# Fitting a minibinder to the exonuclease domain of ribonuclease D

A surface that mixes exposed hydrophobic side chains, charged groups and the edge of a β-strand poses a chemical problem: a binder has to cover the greasy parts while compensating any polar group that it cuts off from water. The target here, the 3'-5' exonuclease domain of ribonuclease D from Psychromonas ingrahamii, presented such a surface to an 82-residue minibinder.

Target sequence: EIITTTAQLHDFIATLDGSPISLDTEFVRTRTYAANLGLLQISQNTQITLIDPIAVGDLSSFWQAIDNKNIILHASSEDLEIIRDHKGDLNFTLFDTQIACSFLNMGASLGYAKMVETLEAVIVDKGESRTDWCARPLSEKQINYAGVDVLYLQPCLEKLQQQLE

Starting binder: GKLKMLTEEEIEKLKKEGIHVYPDPEANIQIAFRKIGENRWDVYYLAGGNVEFFEEVDAPEEDLEELGKEAVERVREILARR

This is the structural model for those sequences.
Amino acid sequence: EIITTTAQLHDFIATLDGSPISLDTEFVRTRTYAANLGLLQISQNTQITLIDPIAVGDLSSFWQAIDNKNIILHASSEDLEIIRDHKGDLNFTLFDTQIACSFLNMGASLGYAKMVETLEAVIVDKGESRTDWCARPLSEKQINYAGVDVLYLQPCLEKLQQQLE
Amino acid sequence: GKLKMLTEEEIEKLKKEGIHVYPDPEANIQIAFRKIGENRWDVYYLAGGNVEFFEEVDAPEEDLEELGKEAVERVREILARR
């Protein structure tokens, strides 16, 4: 599902509960190096939702909805910069699966696809991540790639946490 | 449970990749600084099986050990309130 209107966004927000939220962003940097947000991907309770920030425009209700939630990201540094710029704060708890992998001697910079293959025995198509995420319409390939990038975050984190105990 | 602390060898491998780890076995906490730019670091902590983002700091590399000790104390306070 791709959210393109404020009404759709509000309906989606009403479905969120206190369970962990897997989050990823897609963006394009300008000549001034500012990030232009092109897509938000969310997964909770195995449900994948994509938010088109360009079509919706005002995401303030979404940013408020993730306050005080448990957020899962992979290799979070750039995502956090974008979230801080658009949300204004990081008022949530953040778990980074890449850092967790580094504590388990799986490498300092393990990619999402390799982590998922290792922990979940699923082959994820790496695809082309360097497309113009701000161009419209989004292709079916972009949509599928973006959805997969959040699907396995929570089950991977659970296994990582179990091994770190 | 007691965390398995990283060995000196594991810490050196991560350091070469831009992640500086300072374990504190007494507190059962490990602090990790991930380099995100010149004198810029994202700070995470490992406690109770969780690796959680803590803060971002601006500091030269030579200050990280002391900042790690200070971070352990602040993390202990956070965890005590949970």
């Amino acid at each position: 599902e791709i959210i393109t209107t404020t009404a759709q966004l509000h309906d989606f927000i009403a479905t969120l509960d206190g369970s962990p939220i897997s989050l990823d962003t897609e963006f394009v940097r300008t000549r001034t190096y500012a990030a232009n947000l092109g897509l938000l991907q969310i997964s909770q309770n195995t449900q994948i939702t994509l938010i088109d920030p360009i079509a919706v425009g005002d995401l303030s209700s979404f940013w408020q909805a993730i306050d005080n939630k448990n957020i899962i990201l992979h290799a979070s540094s750039e995502d956090l910069e974008i979230i801080r710029d658009h949300k204004g704060d990081l008022n949530f708890t953040l778990f980074d699966t890449q850092i967790a992998c580094s504590f388990l001697n799986m490498g300092a910079s393990l990619g999402y696809a390799k982590m998922v293959e290792t922990l979940e025995a699923v082959i994820v198509d790496k695809g082309e991540s360097r497309t113009d995420w701000c161009a419209r319409p989004l292709s079916e390939k972009q949509i599928n790639y973006a959805g997969v990038d959040v699907l396995y975050l929570q089950p991977c984190l659970e296994k990582l946490q179990q091994q770190l105990e | 449970g007691k965390l398995k602390m990283l060995t000196e060898e594991e810490i050196e491998k991560l350091k070469k990749e831009g992640i500086h780890v300072y374990p504190d076995p007494e507190a059962n906490i490990q602090i990790a600084f991930r380099k995100i730019g010149e004198n810029r670091w994202d700070v995470y902590y490992l406690a109770g099986g969780n690796v959680e983002f803590f803060e971002e700091v601006d500091a030269p590399e030579e200050d990280l050990e002391e900042l790690g000790k200070e971070a352990v104390e602040r993390v202990r306070e956070i965890l005590a309130r949970r």

All structures, and all verdicts on whether binding rose, fell or held, were computed rather than measured. Each round mutated the incumbent, the best binder so far, and was judged against it.

## Round 1: tyrosine 44 to isoleucine

Mutating tyrosine 44 to isoleucine appeared highly detrimental to predicted binding, and the starting design remained the incumbent. From the binder's third strand, Tyr44 had lain against target Asp96 and Ile99 and hydrogen-bonded to Ser76 and Asp96. Isoleucine kept only the Ile99 contact. A short, branched side chain probably could not fill the space that the ring had occupied.

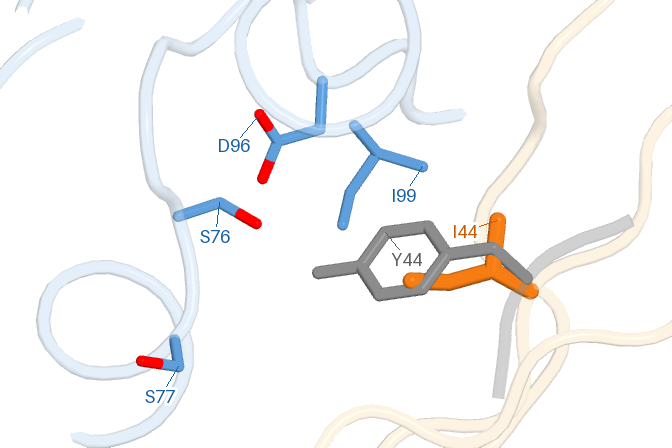
Tyrosine 44 (old side chain, gray) to isoleucine (new, orange), with target Ser76, Ser77, Asp96 and Ile99 in blue. In every panel, a dashed line is a polar contact in that particular model; only those that persist from model to model count as bonds in the text.

## Round 2: aspartate 42 to histidine

When aspartate 42 to histidine was modeled, the complex was stabilized, and this variant became the incumbent. Asp42, also on the binder's third strand, had hydrogen-bonded to target Ser77. Histidine instead rested against both Ser77 and Leu80. Beside a leucine, a largely neutral ring plausibly cost less to bury than a carboxylate.

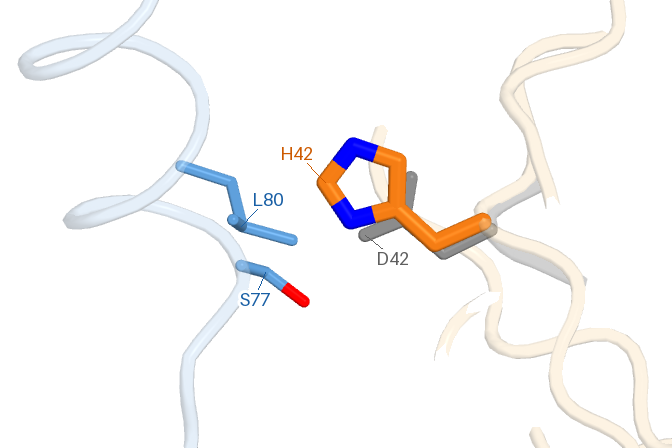
Aspartate 42 to histidine, with target Ser77 and Leu80.

## Round 3: arginine 34 to methionine, glycine 49 to tyrosine

For the variant combining arginine 34 to methionine with glycine 49 to tyrosine, predicted affinity declined, so neither was kept. On the binder's second strand, methionine retained contact with target Ile99 but lost arginine's salt bridge to Asp96 and hydrogen bonds to Ser77 and Gln98. In a binder loop, Tyr49 leaned on target Gln161, which glycine had only grazed. Either mutation could have been responsible.

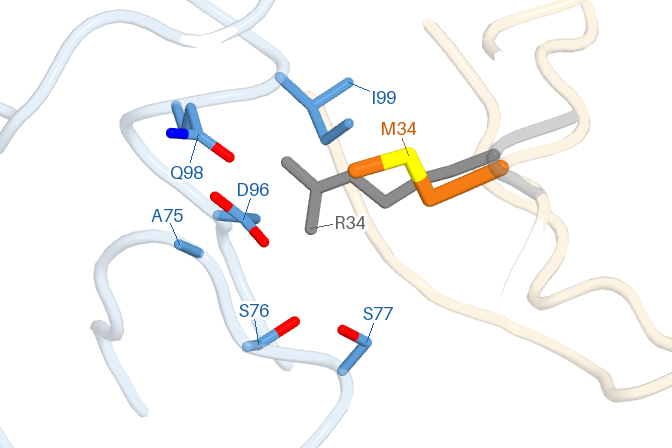
Arginine 34 to methionine, with target Ser77, Asp96, Gln98 and Ile99.

## Round 4: glutamate 10 to tyrosine, glycine 49 to isoleucine, glutamate 56 to tyrosine

This round concerned glutamates 10 and 56 to tyrosine and glycine 49 to isoleucine: predicted binding held, and the incumbent stayed. On the binder's first helix, Tyr10 exchanged a hydrogen bond to target Asn105 for bonds to the backbone of Ser102 and Gly107. Binder Ile49 settled against target Gln161, Leu164 and Glu165, while binder Tyr56 traded a salt bridge with target Arg84 for packing against Arg84 and Leu90. Some coverage of target Phe103 was lost, so gains and losses may have canceled.

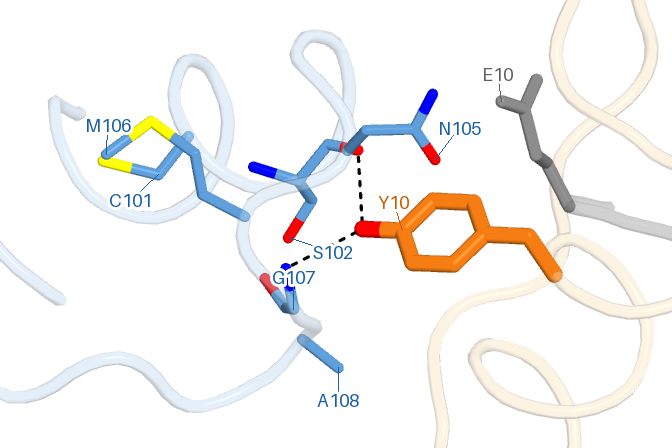
Glutamate 10 to tyrosine, with target Ser102, Asn105 and Gly107.

## Round 5: leucine 3 to methionine, leucine 46 to serine

Leucine 3 to methionine with leucine 46 to serine appeared beneficial to predicted binding, and both were carried forward. Near the binder's N-terminus, Met3 brushed target Leu164, whereas leucine had made no lasting contact. On the third strand, Ser46 still met target Phe103 but no longer reached Leu164. These contacts did not explain the gain, and neither mutation was tested alone.

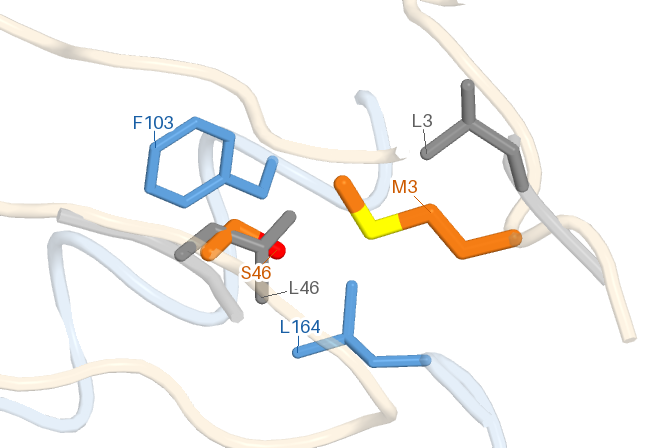
Leucine 46 to serine and leucine 3 to methionine, with target Phe103 and Leu164.

## Round 6: glutamate 10 to glutamine

When glutamate 10 to glutamine was modeled, the stability of the complex was essentially unaffected, and the mutation was not kept. Glutamine stayed against target Asn105 without glutamate's hydrogen bond, suggesting that neither that bond nor the charge contributed much.

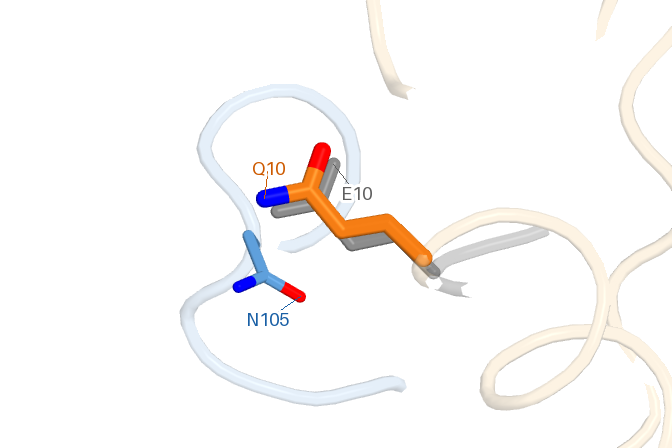
Glutamate 10 to glutamine, with target Asn105.

## Round 7: methionine 3 to leucine, glutamine 30 to asparagine, asparagine 50 to tyrosine

For the variant with methionine 3 to leucine, glutamine 30 to asparagine and asparagine 50 to tyrosine, predicted affinity declined steeply, and the incumbent stood. Binder Leu3 lost the faint touch on target Leu164, and the shorter Asn30 still reached target Phe103. On the fourth strand, Tyr50 pressed against target Phe95 and Gln161, which asparagine had only skimmed. The contacts offered no clear cause for so large a loss.

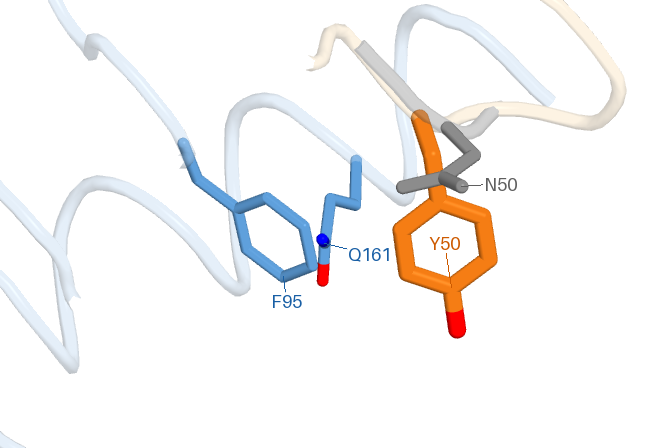
Asparagine 50 to tyrosine, with target Phe95 and Gln161.

## Round 8: glutamate 17 to tryptophan, glycine 48 to glutamine

Next came glutamate 17 to tryptophan with glycine 48 to glutamine: predicted binding worsened greatly, and both were dropped. Trp17, on the first helix, reached target Ser109 as well as Ala108, but binder Ile19 lost its own contact with Ala108. Gln48 gave up glycine's marginal contact with target Glu165. The indole may have crowded its neighbor, or the loop may have needed glycine's flexibility.

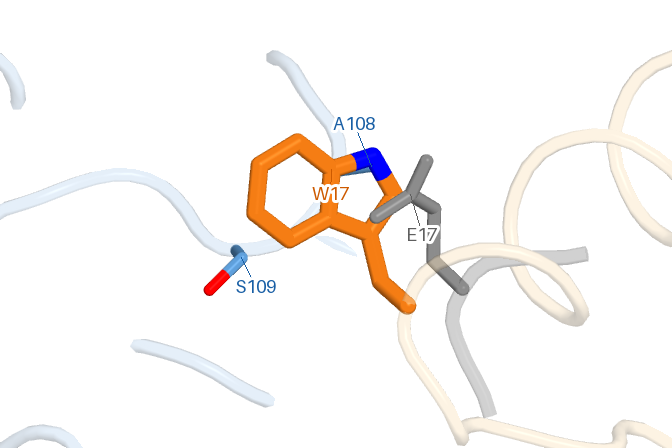
Glutamate 17 to tryptophan, with target Ala108 and Ser109.

## Round 9: glycine 49 to asparagine

Glycine 49 to asparagine appeared inconsequential for predicted binding, so glycine stayed. Asparagine made firmer contact with target Gln161 and Glu165 and hydrogen-bonded to the latter. Such a bond may do little more than replace one to water.

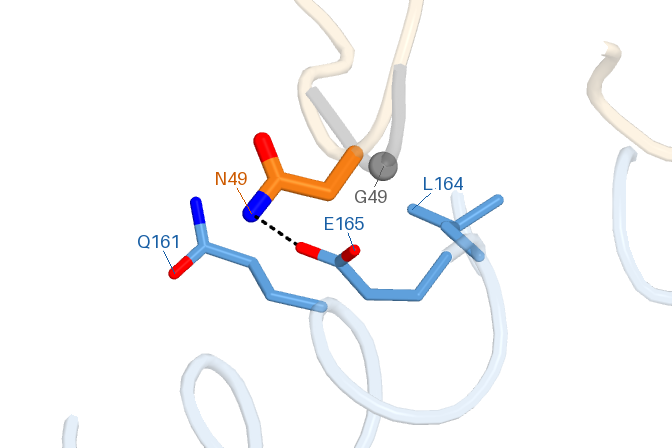
Glycine 49 to asparagine, with target Gln161, Leu164 and Glu165.

## Round 10: leucine 6 to tryptophan, arginine 40 to tyrosine

When leucine 6 to tryptophan and arginine 40 to tyrosine were modeled, the complex was strongly destabilized, and the pair was discarded. In the binder's N-terminal loop, Trp6 kept contact with target Phe103 and added Asn105. On the third strand, Tyr40 lost arginine's salt bridge to target Glu81 and found no stable partner, while binder His42 parted from target Leu80. Either the added bulk or these losses could have mattered.

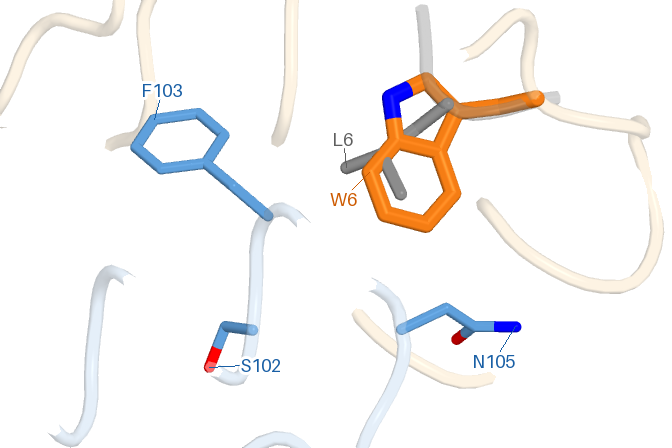
Leucine 6 to tryptophan, with target Ser102, Phe103 and Asn105.

## Round 11: serine 46 to valine, valine 51 to tyrosine, phenylalanine 53 to leucine

For the variant with serine 46 to valine, valine 51 to tyrosine and phenylalanine 53 to leucine, predicted affinity fell sharply, and none was retained. Val46 met target Phe103 as serine had. On the binder's fourth strand, Tyr51 left target Phe103, kept Ala100 and spread onto Phe95, Asp96, Leu157 and Leu164. Binder Leu53 preserved the backbone pairing with target Leu94 but lost Leu80 and Leu90. Too much bulk at 51 and too little at 53 were both plausible causes.

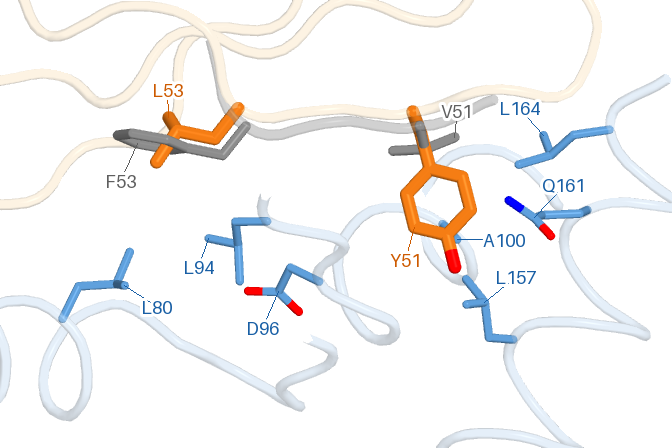
Valine 51 to tyrosine and phenylalanine 53 to leucine, with target Leu80, Leu94, Asp96, Ala100, Leu157 and Leu164.

## Round 12: arginine 34 to histidine, glycine 49 to phenylalanine

Here the mutations were arginine 34 to histidine and glycine 49 to phenylalanine: predicted binding worsened, leaving the incumbent in place. His34 touched target Ile99 but lacked arginine's links to Asp96 and Gln98, and Phe49 lay against target Gln161 and Glu165. As in round 3, removal of the arginine was confounded with an aromatic ring at 49.

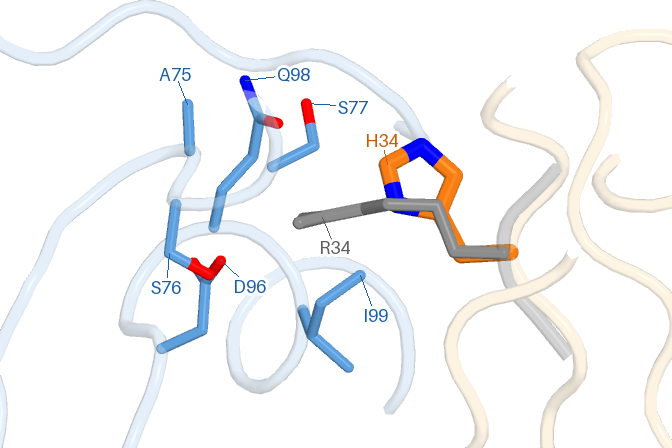
Arginine 34 to histidine, with target Asp96, Gln98 and Ile99.

## Round 13: arginine 34 to leucine

Arginine 34 to leucine appeared to make little difference to predicted binding, and the incumbent kept its arginine. Leucine only grazed target Ser77 and Ile99, forfeiting the Asp96 salt bridge and the Gln98 hydrogen bond. The bridge therefore seemed dispensable, perhaps because desolvating the charges offset their attraction. This shifted suspicion in rounds 3 and 12 toward the rings at 49, although neither was tested alone.

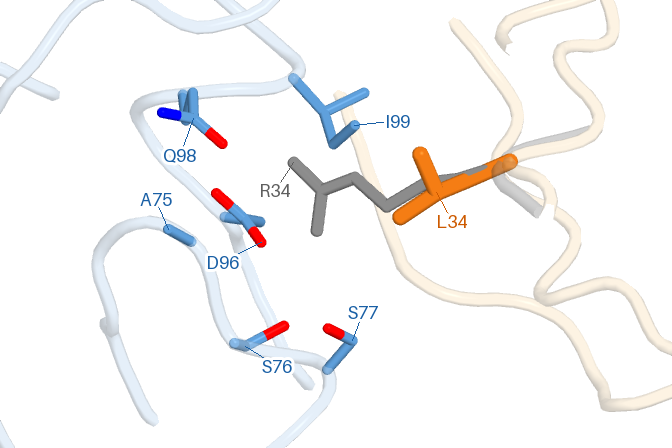
Arginine 34 to leucine, with target Ser77, Asp96, Gln98 and Ile99.

## Round 14: tyrosines 44 and 45 to phenylalanine, phenylalanine 53 to tyrosine

When tyrosines 44 and 45 to phenylalanine were modeled with phenylalanine 53 to tyrosine, the complex was stabilized, and all three entered the incumbent. Phe44 lost the hydrogen bond to target Ser76 but still covered Asp96 and Ile99, suggesting that round 1 had suffered more from losing the ring than the hydroxyl. Binder position 45 remained barely within reach of target Phe103. Tyr53 kept target Leu80 and the Leu94 pairing but lost Leu90. Elsewhere, binder Arg34 gained a hydrogen bond to target Ser76, and binder Lys4 paired its backbone with that of target Leu164. No single mutation could be credited.

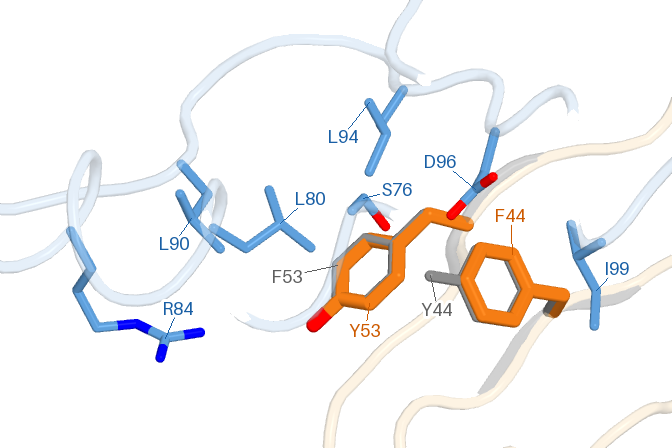
Phenylalanine 53 to tyrosine and tyrosine 44 to phenylalanine, with target Ser76, Leu80, Leu90, Leu94, Asp96 and Ile99.

## Round 15: phenylalanine 44 to tryptophan, alanine 80 to lysine

For the variant with phenylalanine 44 to tryptophan and alanine 80 to lysine, predicted affinity held steady, and neither was adopted. Trp44 covered target Asp96 and Ile99 and extended to Leu94, so a larger ring seemed tolerated. Position 80, on the binder's second helix, had no persistent target contact before or after.

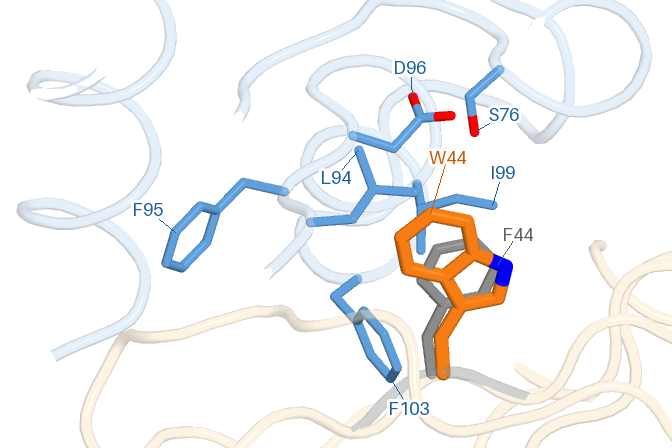
Phenylalanine 44 to tryptophan, with target Leu94, Asp96 and Ile99.

## The resulting design

The round 14 variant was the best overall, with far better predicted binding than the start and a confidently modeled interface. Its new residues were Met3, His42, Phe44, Phe45, Ser46 and Tyr53.

Final binder: GKMKMLTEEEIEKLKKEGIHVYPDPEANIQIAFRKIGENRWHVFFSAGGNVEYFEEVDAPEEDLEELGKEAVERVREILARR

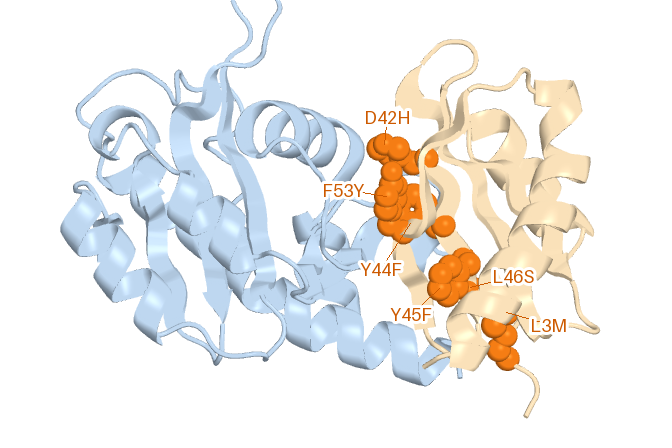
The final complex, with the target pale blue, the binder pale orange and side chains that differ from the start as orange spheres.

## What this target wants from a binder

The predictions favored rings on the binder's sheet: an aromatic at 44 over target Asp96 and Ile99, and histidine rather than aspartate at 42 beside target Ser77 and Leu80. Every incumbent also had phenylalanine or tyrosine at 53, whose backbone paired with target Leu94. In the best design, binder Leu6, Gln30, Ala32, Ser46 and Val51 surrounded target Phe103 with small to medium side chains.

Polar contacts from binder positions 10 and 34 seemed negotiable, and adding one at 49 brought no predicted gain. The clearest thing to avoid was isoleucine in place of the ring at 44. Large aromatics at 6, 17, 40, 49, 50 and 51 also warranted caution: each occurred only alongside other mutations, but always in variants predicted to bind worse, even where the ring made new contacts.